The binding site on this HxlR family transcriptional regulator from Paenibacillus posed a mixed chemical problem. Arginines and lysines lay among polar groups and exposed nonpolar side chains, so a partner had to accommodate charge, hydrogen bonding and shape on a single surface.

Target sequence: MSLPKKTFLCEKELTISVISGKWKPMILWYLGQQETRRFCELKKMLLPVTQKILTNQLRELEEDLLIHREVYPVYPAKVEYSLTEHGKSIIPILEMMKKWGDNYKQSVVGYEVEIKDPNWEQIAEQS

Starting minibinder, 63 residues: DDEDDDELIDQILMRLEDYAAFNPAVRELYRRIRRAKRRGERDDDFDDDLEVAIWYLEKYFDF

Backbone model:
């Protein structure tokens, strides 16, 4: 069975295609903080995300082999997500992106920067 | 937000109803989601129930 061909200008474009957007970096980040997370847990962490949007984003990440979905369909039903090895390998990239952003916001002029979720360590201590 | 998901919930319920006769777990899931929608009970269990429902529909349809 052959896979469809996708063409990119460079490897950076491939990386961006896989992890970019409003939701995917944060989904991957939150899944990197603990072994598994329930769908409802992710939804609450990412509000105001809708069920439709979150489901679609998670589907794309699964298709790109970055996350694993485990379904428990018998009552009480739940859906759990975790990072694959590929997904785990992206976490250091997200850490560098955060570090760059932390430094960049200190140098920005002309507008004020507000960070709503300033770091994962504060979230972990609150839970 | 909730209004965007209302359309999704209605689509899910309509499609689940078609399969409830063939699978007791789907029938129970359909009834739970329908009940929660009518009562406006959109808690963690409802969110996971919807996601499991989507999984069933994907398994049997191109949902």
């Amino acid at each position: 069975m052959s896979l469809p061909k996708k063409t990119f200008l460079c490897e950076k474009e491939l990386t961006i295609s896989v992890i970019s957007g409003k939701w995917k970096p944060m989904i991957l980040w939150y899944l990197g903080q603990q072994e598994t997370r329930r769908f409802c847990e992710l939804k609450k962490m990412l509000l105001p995300v809708t069920q439709k949007i979150l489901t679609n984003q998670l589907r794309e990440l699964e298709e790109d082999l970055l996350i694993h979905r485990e379904v428990y369909p018998v009552y009480p039903a739940k859906v759990e997500y975790s990072l694959t090895e590929h997904g785990k390998s992206i976490i250091p990239i997200l850490e560098m992106m955060k570090k760059w952003g932390d430094n960049y916001k200190q140098s920005v002029v002309g507008y004020e920067v507000e960070i709503k979720d300033p770091n994962w360590e504060q979230i972990a201590e609150q839970s | 937000d909730d209004e965007d998901d209302d359309e999704l919930i209605d689509q899910i319920l309509m499609r689940l109803e078609d399969y409830a006769a063939f699978n007791p777990a789907v029938r129970e899931l359909y009834r739970r989601i329908r009940r929660a929608k009518r009562r406006g009970e959109r808690d963690d269990d409802f969110d996971d129930d919807l996601e499991v429902a989507i999984w069933y529909l994907e398994k049997y349809f191109d949902f």

Every structure and verdict on binding here is a prediction drawn from a modelled interface, not a measurement.

The binder's third helix made most of the initial contacts, with additions from the first two. A script chose the replacements, and each trial was made on and compared with the parent sequence, the best design up to that point. Replacements were carried forward only where stated.

## Trial 1: D47W+E51M

Binder D47 formed a salt bridge with target K43, while binder E51 lay against target F39 and V79 and hydrogen-bonded to T55 and Y81. D47W+E51M brought a large predicted loss. Both new side chains still touched target F39, but the salt bridge and hydrogen bonds were gone, suggesting that nonpolar contact could not repay their loss.

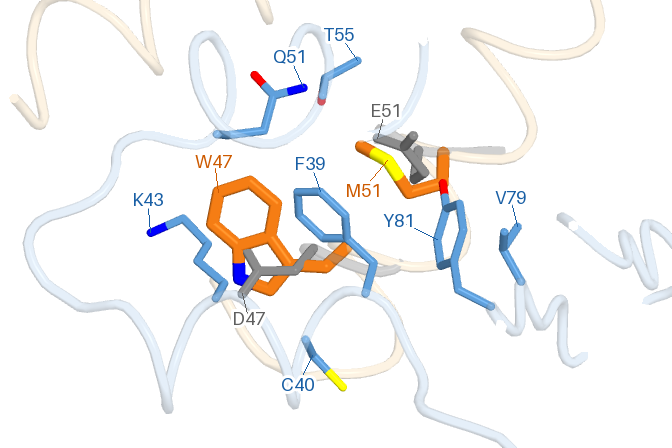
D47W+E51M near target F39, K43 and T55, with old side chains gray, new ones orange and target residues blue. Here and below, any dashes link polar atoms that lie close in one sampled model; the text follows the consensus of the predictions, so the two can differ.

## Trial 2: E51W+W55Y

E51W+W55Y altered the binder glutamate bonded to target T55 and the tryptophan resting on target V71 and P73. The pair was predicted to be severely damaging. No reliable binding arrangement emerged. An indole may have been too bulky at position 51, although neither replacement was tested alone.

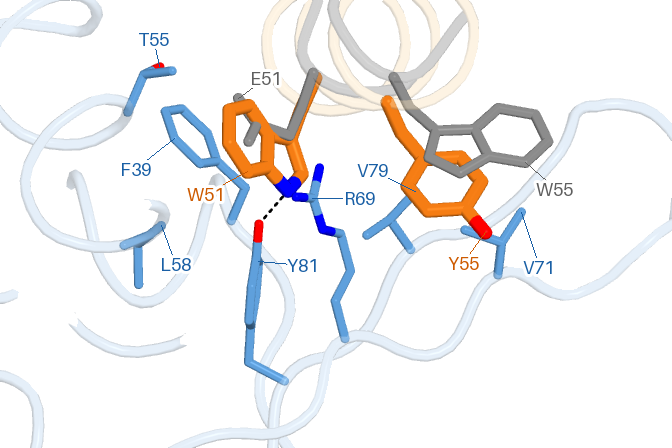
E51W+W55Y with target F39, T55, V71 and Y81.

## Trial 3: D49T+L50I

Binder D49 only grazed target A77, and binder L50 leaned on target Q51. D49T+L50I was predicted to be roughly neutral, and the parent sequence was retained. Both contacts persisted, while elsewhere one hydrogen bond appeared and another vanished. These positions apparently had some latitude.

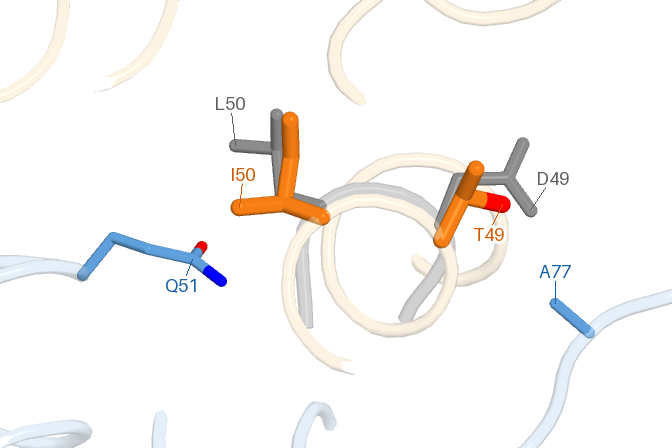
D49T+L50I beside target A77 and Q51.

## Trial 4: D5N+D49P

In the first helix, binder D5 hydrogen-bonded to the backbone of target Q51 and K52; binder D49 lay at the margin, near target A77. With D5N+D49P, predicted affinity decreased sharply. The binder could not be placed with confidence. Proline may have disrupted the third helix, and neutral asparagine may have held the target backbone less well.

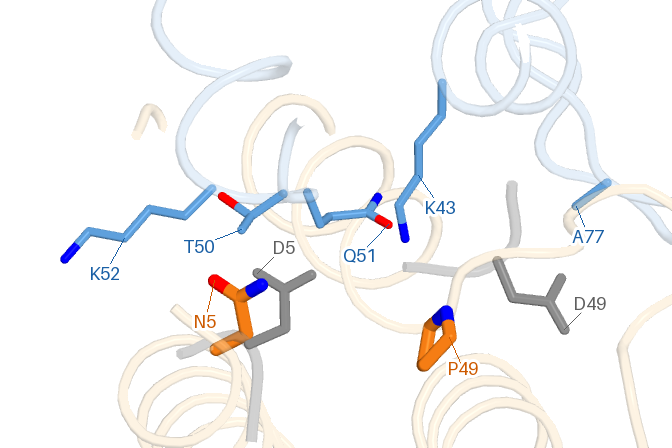
D5N+D49P overlaid on the parent sequence's pose, near target Q51, K52 and A77.

## Trial 5: D5H+V52Y

D5H+V52Y replaced the same backbone-binding aspartate and a binder valine nestled against target V71, P73 and A77. It was predicted to diminish binding greatly. The modelled complex was too uncertain to interpret, but loss of the aspartate's hydrogen bonds and crowding by tyrosine were both plausible causes.

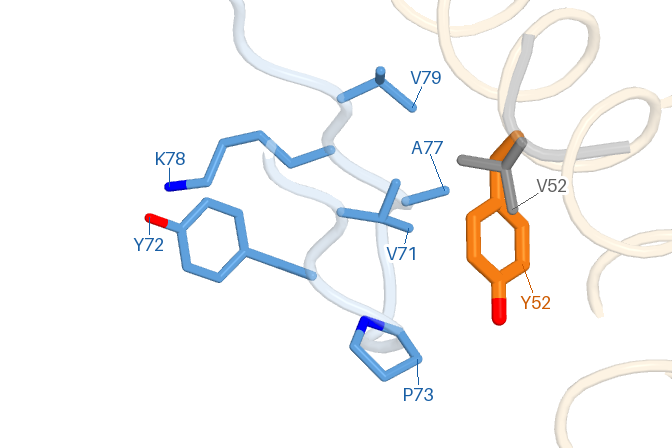
V52Y among target V71, P73 and A77.

## Trial 6: L8Y+E51Y

Binder L8 touched target Q51 and K52, and binder E51 sat among target F39, T55 and V79. L8Y+E51Y was predicted to be strongly deleterious. As with tryptophan, a ring at position 51 coincided with an unresolved binding mode, so the result said little about tyrosine at position 8.

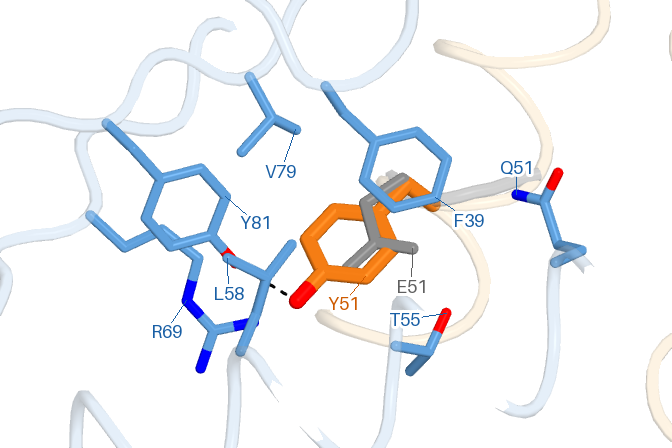
E51Y with target F39, T55, V79 and Y81.

## Trial 7: D45E+E51Q

Binder D45 scarcely reached target R38, whereas binder E51 bonded to the hydroxyls of target T55 and Y81. D45E+E51Q gave a predicted gain and became the parent sequence.

The longer E45 met target Y75 and hydrogen-bonded to it. Binder Q51 kept the bond to target T55, though not to Y81, and binder D48 shifted its backbone partner from target C40 to V79. Added reach at position 45 may have helped, as may the lower cost of burying an amide instead of a charge at 51; the two effects could not be separated.

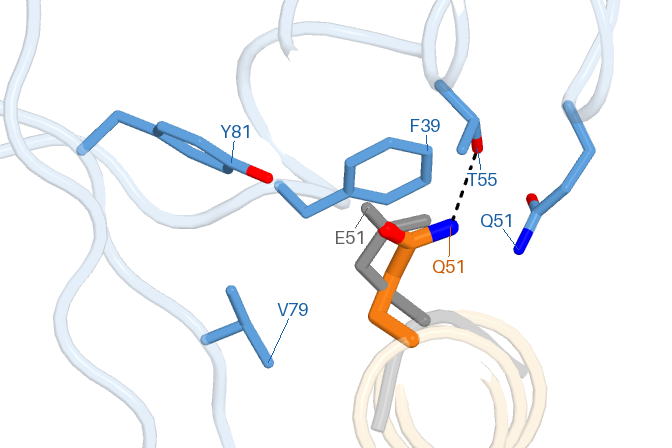
E51Q amid target F39, T55, V79 and Y81.

## Trial 8: R32M+E58K

Binder R32 rested on target Y75, and binder E58 formed salt bridges with target R59 and R69. A large predicted loss followed R32M+E58K. Methionine preserved the tyrosine contact, but lysine lost both bridges and merely brushed R59. Placing a positive charge beside the arginines was the likely fault.

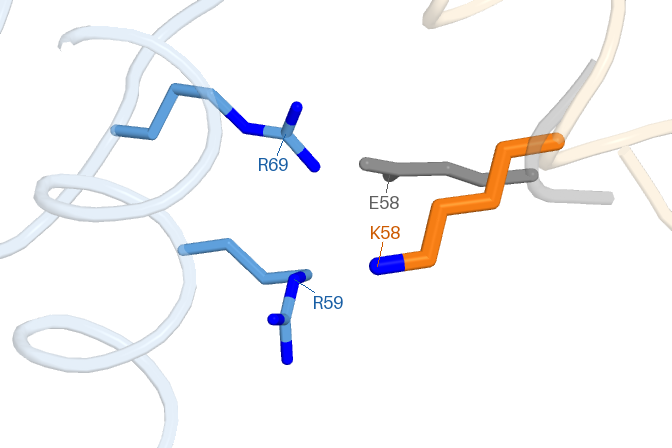
E58K opposite target R59 and R69.

## Trial 9: Y56M+E58Q

Y56M+E58Q changed a binder tyrosine at the edge of target P73 and the glutamate paired with the arginines. It was predicted to be damaging. Binder M56 found no stable partner, and Q58 made only a hydrogen bond to target R69. A neutral amide probably replaced just part of the carboxylate's attraction.

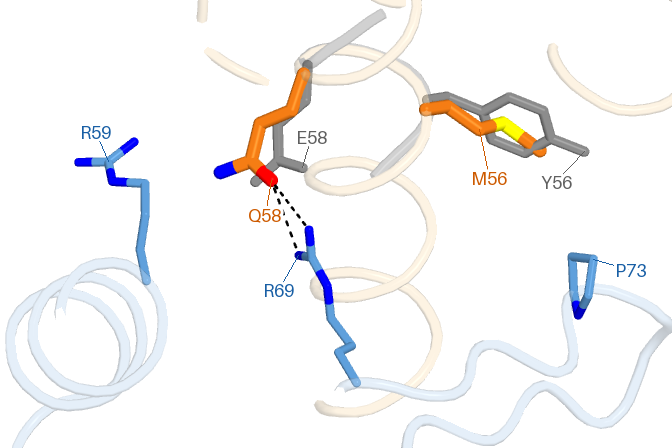
Y56M+E58Q with target P73, R59 and R69.

## Trial 10: D4I+E58H

Binder D4 made glancing contact with target K52, while binder E58 bridged target R59 and R69. Predicted affinity decreased steeply with D4I+E58H. No trustworthy pose was obtained. Histidine could not supply the negative charge that the arginines seemed to favor, although D4I may also have contributed.

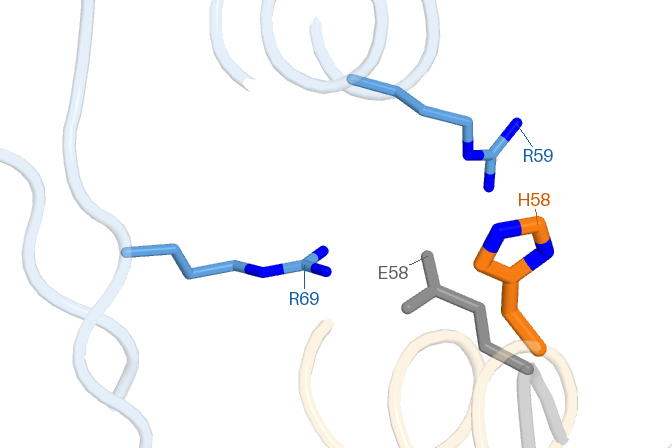
E58H beside target R59 and R69.

## Trial 11: R32H+Q51F

Binder R32 lay on target Y75, and binder Q51 hydrogen-bonded to target T55 beside F39 and V79. R32H+Q51F was predicted to be highly deleterious. The binder's placement became uncertain, as with every aromatic tried at position 51, which suggested a space ill suited to rings.

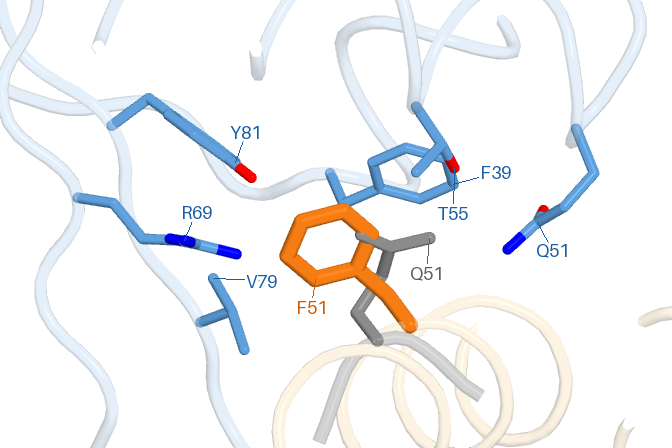
Binder Q51F near target F39, T55 and V79.

## Trial 12: Q51N+Y56L

Q51N+Y56L shortened the binder amide that reached target T55 and replaced the tyrosine bordering target P73. The result was a large predicted loss. Binder N51 bonded to target Y81 instead and lost contact with V79, while binder L56 had no lasting partner. Side-chain length at position 51 probably mattered alongside polarity, though contacts also shifted elsewhere.

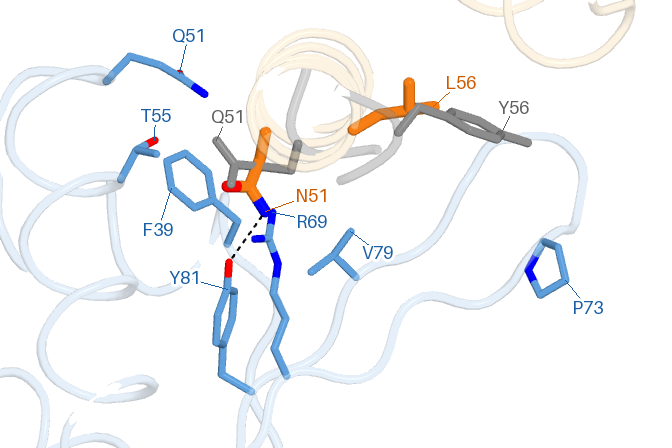
Q51N+Y56L with target T55, P73, V79 and Y81.

## Trial 13: L8D+I54T

Binder L8 lay against target Q51 and K52, and binder I54 lightly touched target T55 and R59. L8D+I54T was predicted to diminish binding markedly. T54 kept the faint contacts, but D8 only skimmed target K52, and neighboring binder D5 lost its bond to that residue's backbone. Nonpolar bulk at position 8 may have helped to seat the first helix.

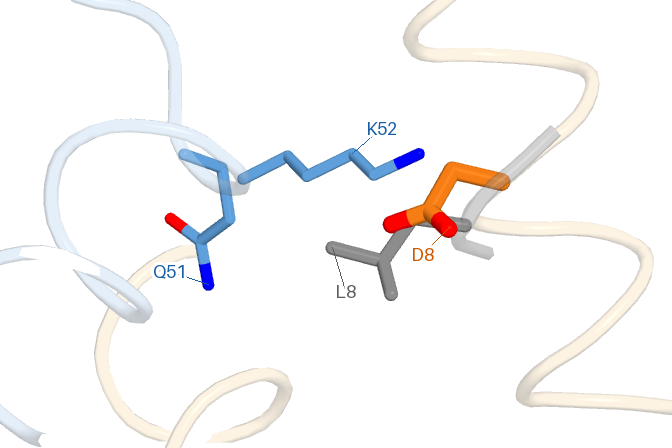
L8D next to target Q51 and K52.

## Trial 14: D4R+F63Y

Binder D4 sat at the fringe of target K52, and the backbone of the binder's terminal F63 hydrogen-bonded to target R59. D4R+F63Y was predicted to be deleterious. R4 made no persistent contact, and Y63 lost the hydrogen bond. Either that loss or repulsion between the new arginine and target K52 could have been responsible.

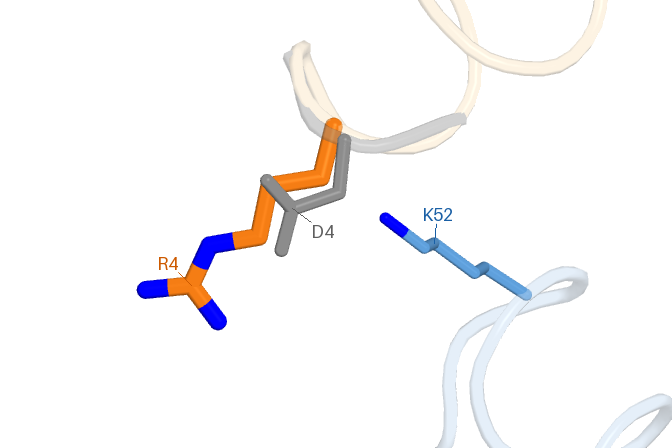
D4R near target K52.

## Trial 15: D1S+D48Y

Binder D1 grazed target T50, while binder D48 paired with target R38 and hydrogen-bonded to the backbone of V79. D1S+D48Y was predicted to be very damaging. Serine remained marginal. Tyrosine spread across target R38, C40, A77, K78 and V79 but made neither polar interaction, so broader contact appeared a poor exchange for a well-placed carboxylate.

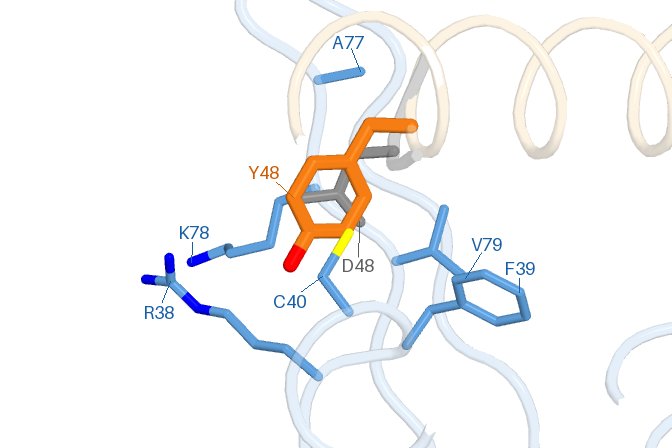
D48Y among target R38, C40, K78 and V79.

## Trial 16: D49N+E58D

D49N+E58D neutralized the binder aspartate near target A77 and shortened the acid spanning target R59 and R69. Predicted affinity decreased substantially. Binder D58 bridged only to R69, and the binder's hydrogen bonds to target Y75 and V79 disappeared. The shorter acid may have pulled the helix out of alignment.

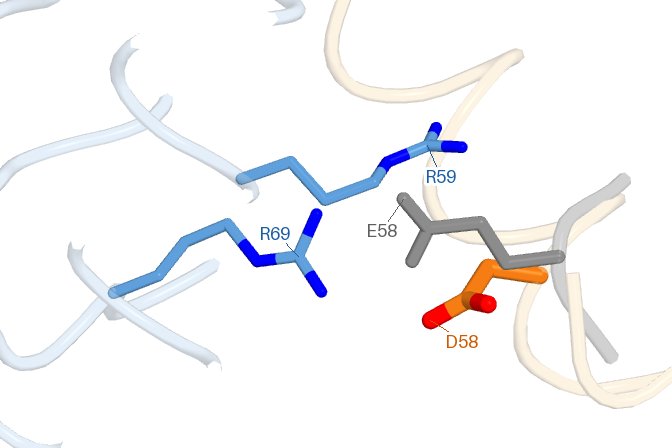
E58D facing target R59 and R69.

## Trial 17: R32K+E58D

Binder R32 contacted target Y75, and binder E58 engaged target R59 and R69. R32K+E58D, which conserved both charges, produced a large predicted loss. Binder K32 lost the tyrosine, but D58 kept both salt bridges, so a missing bridge could not explain this result. Binder E45 and D48 again lost their bonds to target Y75 and V79, hinting that aspartate at 58 exacted its cost farther along the helix.

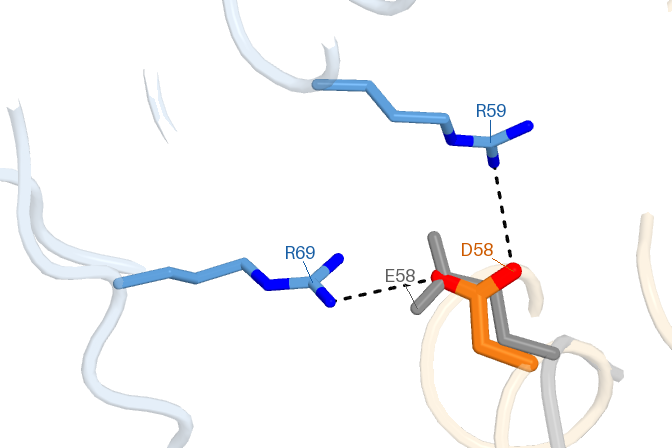
E58D with target R59 and R69.

## Trial 18: L8F+D48E

Binder L8 rested on target Q51 and K52, and binder D48 linked target R38 with the V79 backbone. L8F+D48E was predicted to boost binding, and both replacements were kept.

Binder F8 retained the leucine's partners and also reached target T55. Binder E48 preserved the salt bridge and hydrogen-bonded to the backbones of both target C40 and V79, between which aspartate had tended to alternate. Each replacement seemed to extend a suitable chemistry, but neither could be credited alone.

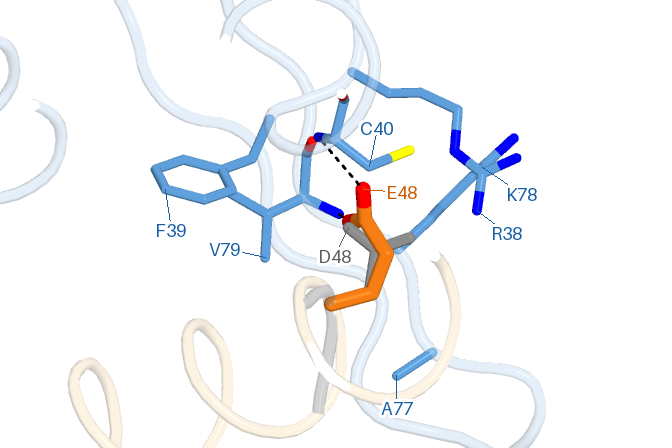
D48E with target R38, C40 and V79.

## What the predictions favored

The best design carried L8F+D45E+D48E+E51Q and showed a large predicted gain over the start.

Final sequence: DDEDDDEFIDQILMRLEDYAAFNPAVRELYRRIRRAKRRGERDDEFDEDLQVAIWYLEKYFDF

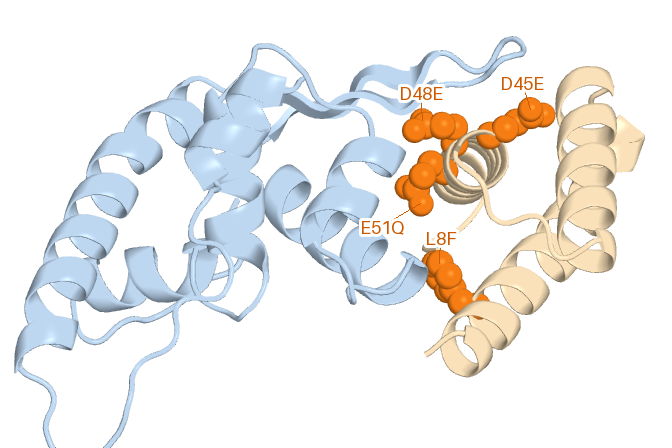
The whole final complex, with the target pale blue, the binder pale orange and the side chains of L8F+D45E+D48E+E51Q as orange spheres.

Because replacements always came in pairs, preferences at single positions remained inferences. The predictions favored an acidic third helix whose side chains matched the target in reach as well as charge. Glutamate suited binder position 48, facing target R38 and nearby backbone, and position 58, facing target R59 and R69. Binder D44 and D47 paired with target K44 and K43, while binder E45 and R32 met target Y75.

At binder position 51, the models favored glutamine or glutamate, long enough to lie against target F39 and V79 while hydrogen-bonding to T55. Binder V52 and W55 covered the nonpolar patch around target P73. On the first helix, the favored combination was an aspartate at position 5 to bind the target backbone and a sizeable hydrophobic residue at 8.

The predictions argued against aromatic, nonpolar or shortened side chains at binder position 51, against shortening, neutralizing or reversing the acid at 58, and against trading salt bridges at 47 or 48 for aromatic bulk. More tentatively, they disfavored an acid at 8, a large ring at 52 and proline within the third helix.